Nanobody variants against a WH1 domain-containing protein

The target is a WH1 domain-containing protein from Euteleostomi: LSNSESSICQVRATVMVYDDTNKRWVPVGSDSPAFSRIQIYHNPATNTYRVVGRKMQADQQVVINCPIIKGMKYNQATPNFHQWRDARQVWGLNFGSKDDAALFAKSMMHALEAVSQGSI

The starting nanobody, numbered sequentially along the chain, is: QVQLVESGGGMVQPGGSLRLSCAASGFTFSDAHLSWVRRAPGKGPEWVSTIMQSDIVTYYADSVKGRFTISRDNAKNTLYLQMNSLKPEDTALYYCARNEIGDNGKLVIDHWGQGTQVTVSS

This is the structural model for those sequences.
Amino acid sequence: LSNSESSICQVRATVMVYDDTNKRWVPVGSDSPAFSRIQIYHNPATNTYRVVGRKMQADQQVVINCPIIKGMKYNQATPNFHQWRDARQVWGLNFGSKDDAALFAKSMMHALEAVSQGSI
Amino acid sequence: QVQLVESGGGMVQPGGSLRLSCAASGFTFSDAHLSWVRRAPGKGPEWVSTIMQSDIVTYYADSVKGRFTISRDNAKNTLYLQMNSLKPEDTALYYCARNEIGDNGKLVIDHWGQGTQVTVSS
């Protein structure tokens, strides 16, 4: 993460990708149940946003680094499980609580509105 | 007062099936992460399976993968474990457990049931 970016939200979620071959969600970076710290970062110089998730363990391995781009559709499939697609895969977040899910959704919608009004 | 009450255990022959149930009360069931843990004779607890607050995200121990299925019915506040192709090594006391998120992001157990006995023998 660069010093030019700031976090606009911090929540806990399990990061998932959709395995279209087997029609199931699979976790990223872990064989056992674990939550990651998920943040949306804002770069004010470029007015760009990205979703960054890191394991909560000491190594803080990155499990998602996904730009939020114009035209991206954010689907709140359930109150605690939200999903979206990028060019390569379908991402899912299984939030640790309904409050975290609501905060992230609000922040994501803010980011999507901001990128839709600007040129990226 | 959190309560977790397991049922559905019993004696079954190898290759048989059982379905365990866990009736939950005293908390918002649909917000909870839930697990099955088992304790075989002379051994410590062994994690079996976890289902997150929705039924979308599930995990299984390698020893049960493909044979056991965890599920939940939020309308009935009930957690299930469908156990197929049972083996003698599945003999254990099976506990329903509620999870919280620990400091390192891994799930920890904050409440246990009393357990239901599963015995697989000829």

All structures and outcomes described here are computed predictions, not laboratory measurements.

1. The first swap, N104D, leaves predicted affinity about the same. The binder's Asn104 sits in CDR3 and only grazes the target's Met56 and Gln57, as does the aspartate, so the new charge probably has little to act on. Elsewhere, binder Ser54 gains contact with target Asn80 and a hydrogen bond to target Asn94, while binder Tyr59 loses target Pro27. The start remains the running best.

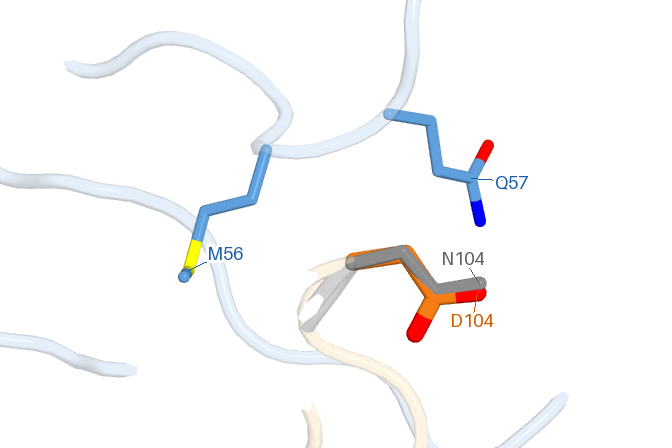
N104D beside target Met56 and Gln57, with the old side chain in gray, the new one in orange and target residues in blue. Only one of the repeated predictions is pictured each time, with dashes for its possible hydrogen bonds; only those that persist from model to model count as bonds in the text.

2. With I56L+Y59H+G105P, predicted affinity falls sharply. In the running best, CDR2's Ile56 rests against target Trp25 and Phe81, and its neighbour Tyr59 covers target Pro27, Asp31, Ser32 and Pro33. Gly105 in CDR3 shares a backbone hydrogen bond with target Phe35. The variant has no reliable modelled placement. Leucine changes the branching, histidine offers a smaller ring, and proline restricts the backbone and lacks an amide hydrogen, so any of the three could contribute.

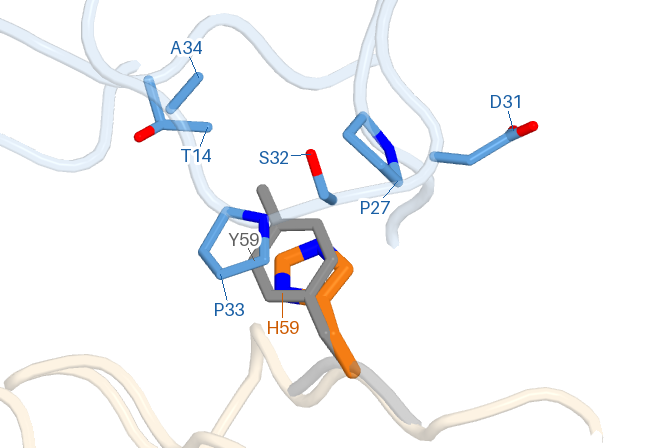
Y59H, with the variant laid onto the earlier design's pose, near target Pro27, Asp31, Ser32 and Pro33.

3. N104P gives a far poorer predicted binder. Although binder Asn104 only brushes target Met56 and Gln57, the proline variant cannot be placed on the target with any certainty. Losing such faint contacts hardly explains that. More likely, proline's ring disturbs the shape of CDR3 right beside Gly105 and its backbone hydrogen bond.

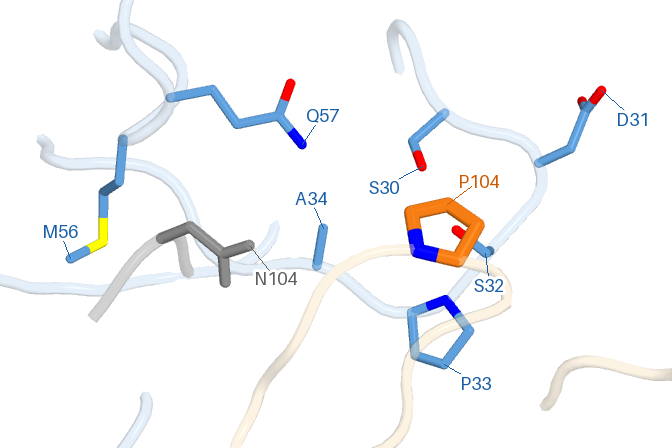
N104P, with the variant laid onto the earlier design's pose, near target Pro33, Ala34, Met56 and Gln57.

4. V57A makes no real difference to predicted affinity. Val57 in CDR2 lies against target Met16, Phe81 and Asn94, and the shorter alanine keeps Met16 and Asn94 but no longer reaches Phe81. That hydrophobic contact seems dispensable in this setting. The swap is not carried forward.

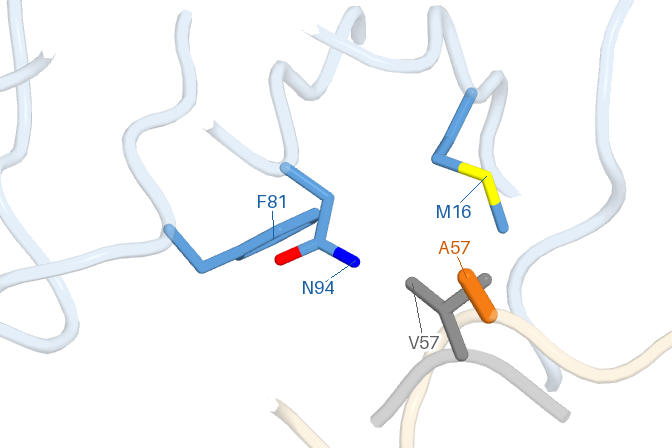
V57A with target Met16, Phe81 and Asn94.

5. Predicted affinity rises with M52L, which becomes the running best. Met52 in CDR2 touches target Pro33, Phe35 and Asn94, and leucine retains Phe35 and Asn94. Binder Ser54 also gains a hydrogen bond to target Asn94, while binder Val57 loses target Phe81. The same Ser54 bond appears in round 1 without benefit, so a likelier reason is that the shorter, less flexible leucine fits well against the target's Phe35 ring.

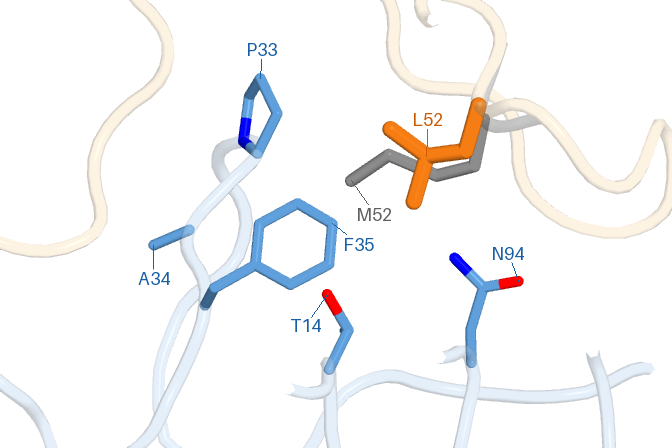
M52L among target Thr14, Pro33, Ala34, Phe35 and Asn94.

6. Adding D103E leaves predicted affinity level with the running best. Asp103 in CDR3 makes only glancing contact with target Met56, and glutamate does no more. The swap keeps the negative charge and adds a methylene where there is apparently little to reach. The binder keeps Asp103.

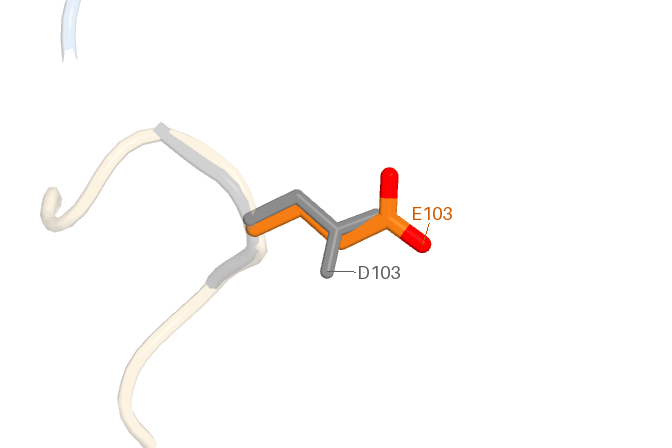
D103E in the binder, with no target residue near enough to be drawn.

7. V57A, now made alongside Leu52, yields a better predicted binder and is carried forward. Here binder Val57 touches target Met16 and Asn94, while alanine touches only Asn94, so the contacts do not explain the gain. The contrast with round 4 suggests that binder positions 52 and 57 influence each other, perhaps through how CDR2 settles on the target.

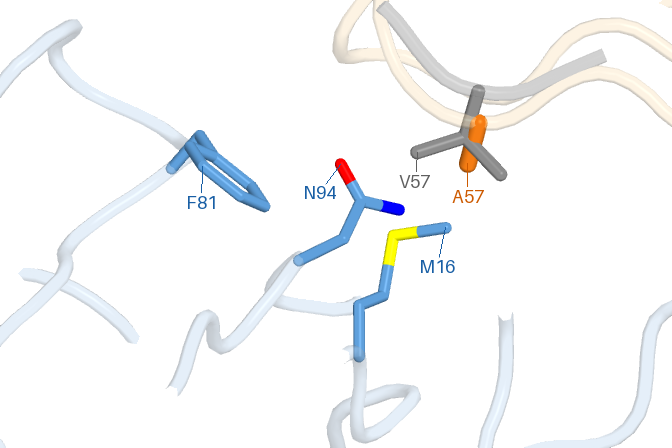
V57A shown against target Met16, Phe81 and Asn94.

8. With A57I, predicted affinity falls. Isoleucine keeps alanine's contact with target Asn94 and adds target Met16. Elsewhere, binder Asp31 gains packing against target Lys98, binder His33 meets target Phe35, and binder Gln53 hydrogen-bonds to the backbone of target Phe95. The larger branched side chain may fit awkwardly, though these contacts do not show it. Extra contacts alone are evidently a poor guide, and Ala57 stays in the running best.

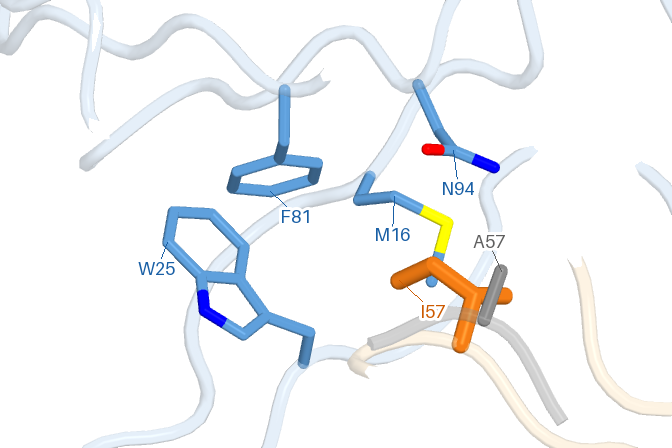
A57I with target Met16, Trp25, Phe81 and Asn94.

9. K106N is about as good a predicted binder as the running best. Lys106 in CDR3 leans on target Gln57, whereas asparagine hydrogen-bonds to it, and binder Ser54 picks up contact with target Asn80. Exchanging a long charged side chain for a short amide looks like an even trade here, and the lysine is retained.

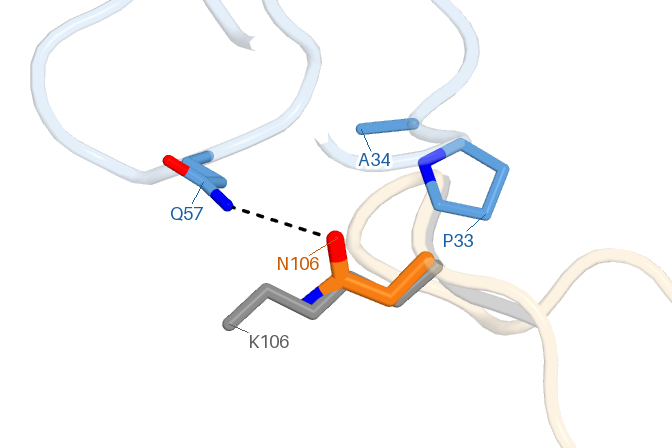
K106N near target Pro33, Ala34 and Gln57.

10. Predicted affinity falls steeply with G105E. Binder Gly105 hydrogen-bonds to target Phe35 from main chain to main chain, and the glutamate variant finds no dependable docking position. Such a bond brings the two backbones close together, so there may be no room for a side chain. The loop may also need backbone angles that glycine adopts most easily.

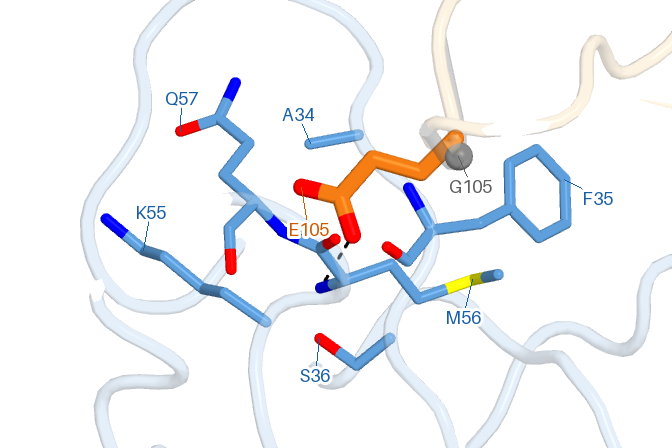
G105E with target Ala34, Phe35, Ser36, Lys55, Met56 and Gln57.

11. L52W produces a much poorer predicted binder. In the running best, Leu52 sits against target Phe35, but with tryptophan the arrangement of the complex becomes uncertain. Methionine and leucine are both accommodated here, which suggests that the rigid indole is too bulky for the space, however attractive an aromatic partner for Phe35 might seem.

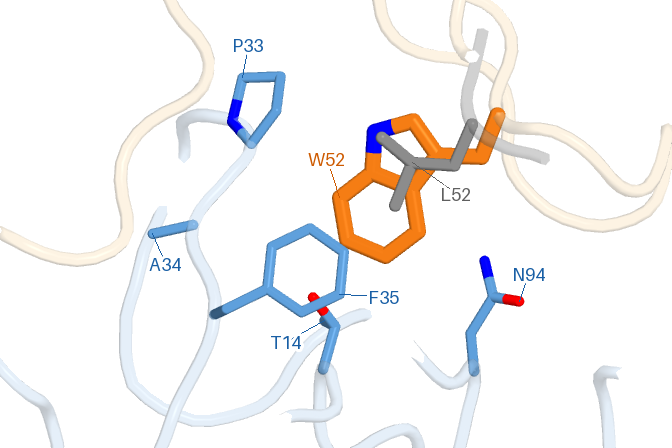
L52W among target Thr14, Pro33, Ala34, Phe35 and Asn94.

12. Q53N produces a much better predicted binder and becomes the running best. Gln53 in CDR2 touches and hydrogen-bonds to target Asn80. Asparagine stays against Asn80, now with a backbone hydrogen bond, and adds hydrogen bonds to target Asn94 and the backbone of target Phe95. Being one methylene shorter probably puts its amide in register with these polar groups. Binder His33 also gains contact with target Phe35, while binder Tyr59 loses target Asp31.

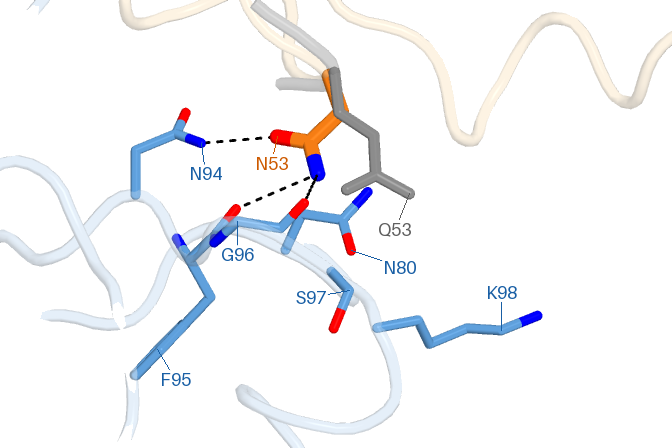
Q53N with target Asn80, Asn94, Phe95, Gly96, Ser97 and Lys98.

13. With D55G+A57V+N104D, predicted affinity rises, and all three swaps are carried forward. Binder position 55 in CDR2 has no lasting target contact before or after, and position 104 still skims target Met56 and Gln57. Valine keeps alanine's contacts with target Met16 and Asn94 and adds Phe81. Binder Ser54 and Tyr59 gain target Asn80 and Asp31 respectively, while binder Leu52 loses target Thr14 and binder Asn53 loses its backbone bond with target Asn80. The added hydrophobic packing could help, as could a more flexible CDR2 turn, but no swap is isolated in this background.

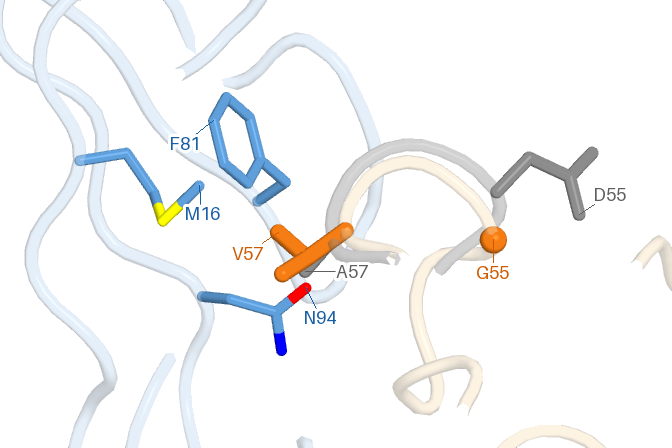
A57V and D55G with target Met16, Phe81 and Asn94.

14. Predicted affinity holds steady with D104S. Serine, like the aspartate it replaces in CDR3, sits at the very edge of contact with target Met56 and Gln57. The negative charge therefore seems to contribute little, and the running best is unchanged.

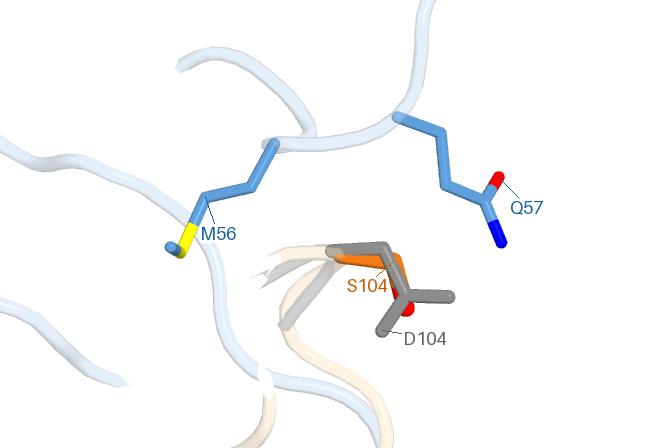
D104S beside target Met56 and Gln57.

15. G105V makes the nanobody a far poorer predicted binder. The backbone hydrogen bond between binder Gly105 and target Phe35 disappears, and valine manages only a faint touch on target Ala34. Since a hydrophobic residue is costly here just as a charged one is in round 10, the problem is probably side-chain bulk or lost backbone freedom.

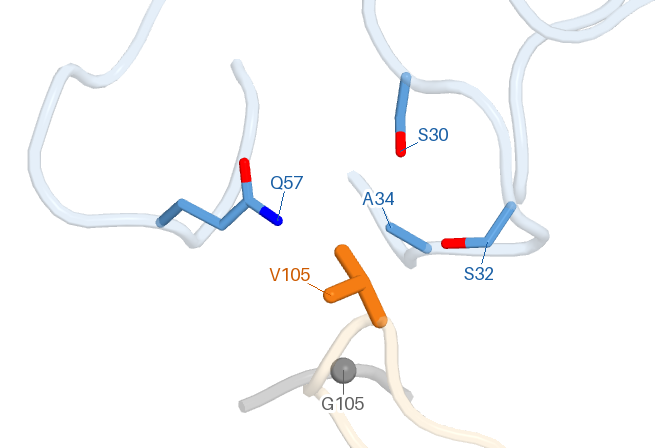
G105V, with the old binder laid onto the new pose, near target Ser30, Ser32, Ala34 and Gln57.

16. D104N restores the starting residue and leaves predicted affinity essentially unchanged. Both side chains only graze target Met56 and Gln57. This undoes one swap from round 13 at no evident cost, so that round's gain probably comes from D55G, A57V or the pair. Asp104 stays in the running best.

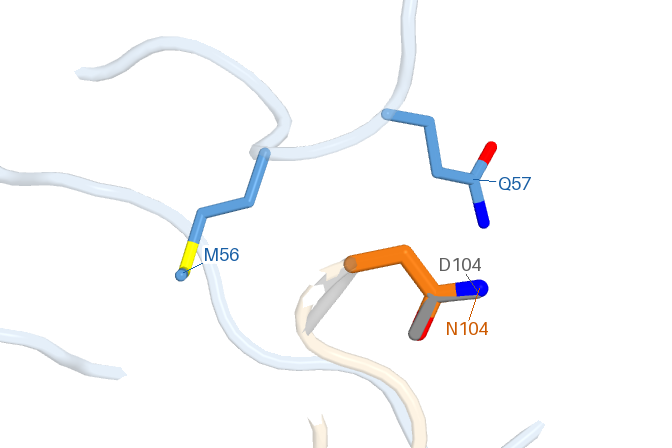
D104N beside target Met56 and Gln57.

17. For T50L+S54H+K106S, predicted affinity falls a long way. In the running best, CDR2's Thr50 rests on target Pro33, while binder Ser54 touches target Asn80 and hydrogen-bonds to target Asn94. Binder Lys106 only brushes target Pro33, Ala34 and Gln57. No trustworthy bound arrangement emerges for the variant. Leucine and histidine both put more bulk where small hydroxyl-bearing residues meet the target, so crowding is plausible, but the three effects cannot be separated.

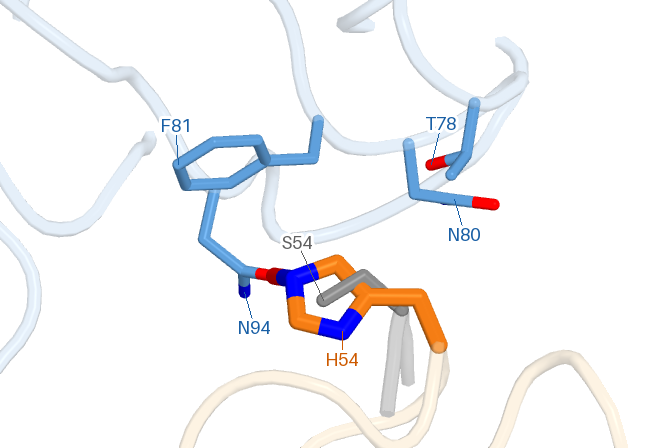
S54H with target Thr78, Asn80, Phe81 and Asn94.

The best design overall is the one from round 13: QVQLVESGGGMVQPGGSLRLSCAASGFTFSDAHLSWVRRAPGKGPEWVSTILNSGIVTYYADSVKGRFTISRDNAKNTLYLQMNSLKPEDTALYYCARNEIGDDGKLVIDHWGQGTQVTVSS

It differs from the start by M52L+Q53N+D55G+N104D and is a far better predicted binder, with an interface that is modelled with confidence.

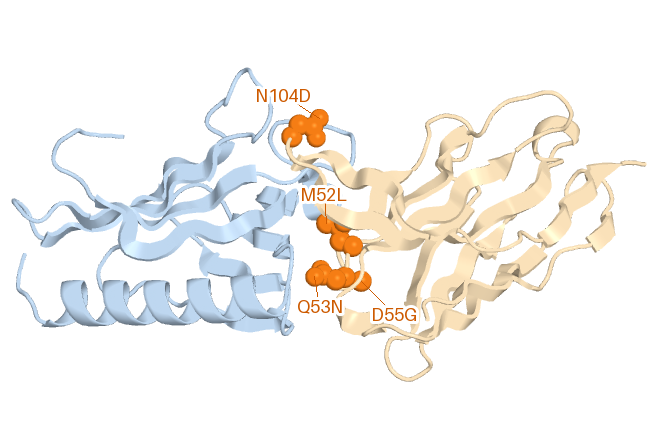
The whole final complex, with the target in pale blue, the binder in pale orange and the side chains that differ from the start as orange spheres.

Against this target, the predictions favor a binder that surrounds target Pro33 and Phe35. Binder Trp47, Thr50, Tyr59 and Leu107 cover the proline, while binder His33, Leu52, Ile101 and Leu107 meet the phenylalanine. Binder position 52 does best with a medium aliphatic side chain, with leucine ahead of methionine and tryptophan far behind. At binder position 105, the predictions strongly favor glycine, with its backbone bond to target Phe35.

The polar patch formed by target Asn80, Asn94 and the Phe95 backbone is best matched by short hydrogen-bonding side chains, above all binder Asn53, with Ser54 beside it. Nearby, binder Ile56 and Val57 cover the hydrophobic surface of target Met16, Trp25 and Phe81. Alanine or valine suits position 57, depending on the surrounding sequence, whereas isoleucine fares worse than alanine.

Binder positions 103, 104 and 106 accept the polar swaps tried with little change in predicted affinity. The predictions argue against proline at 104, replacing the glycine at 105 and a bulky aromatic at 52. Larger residues at 50 and 54 also call for caution, although that evidence comes only from a combined swap.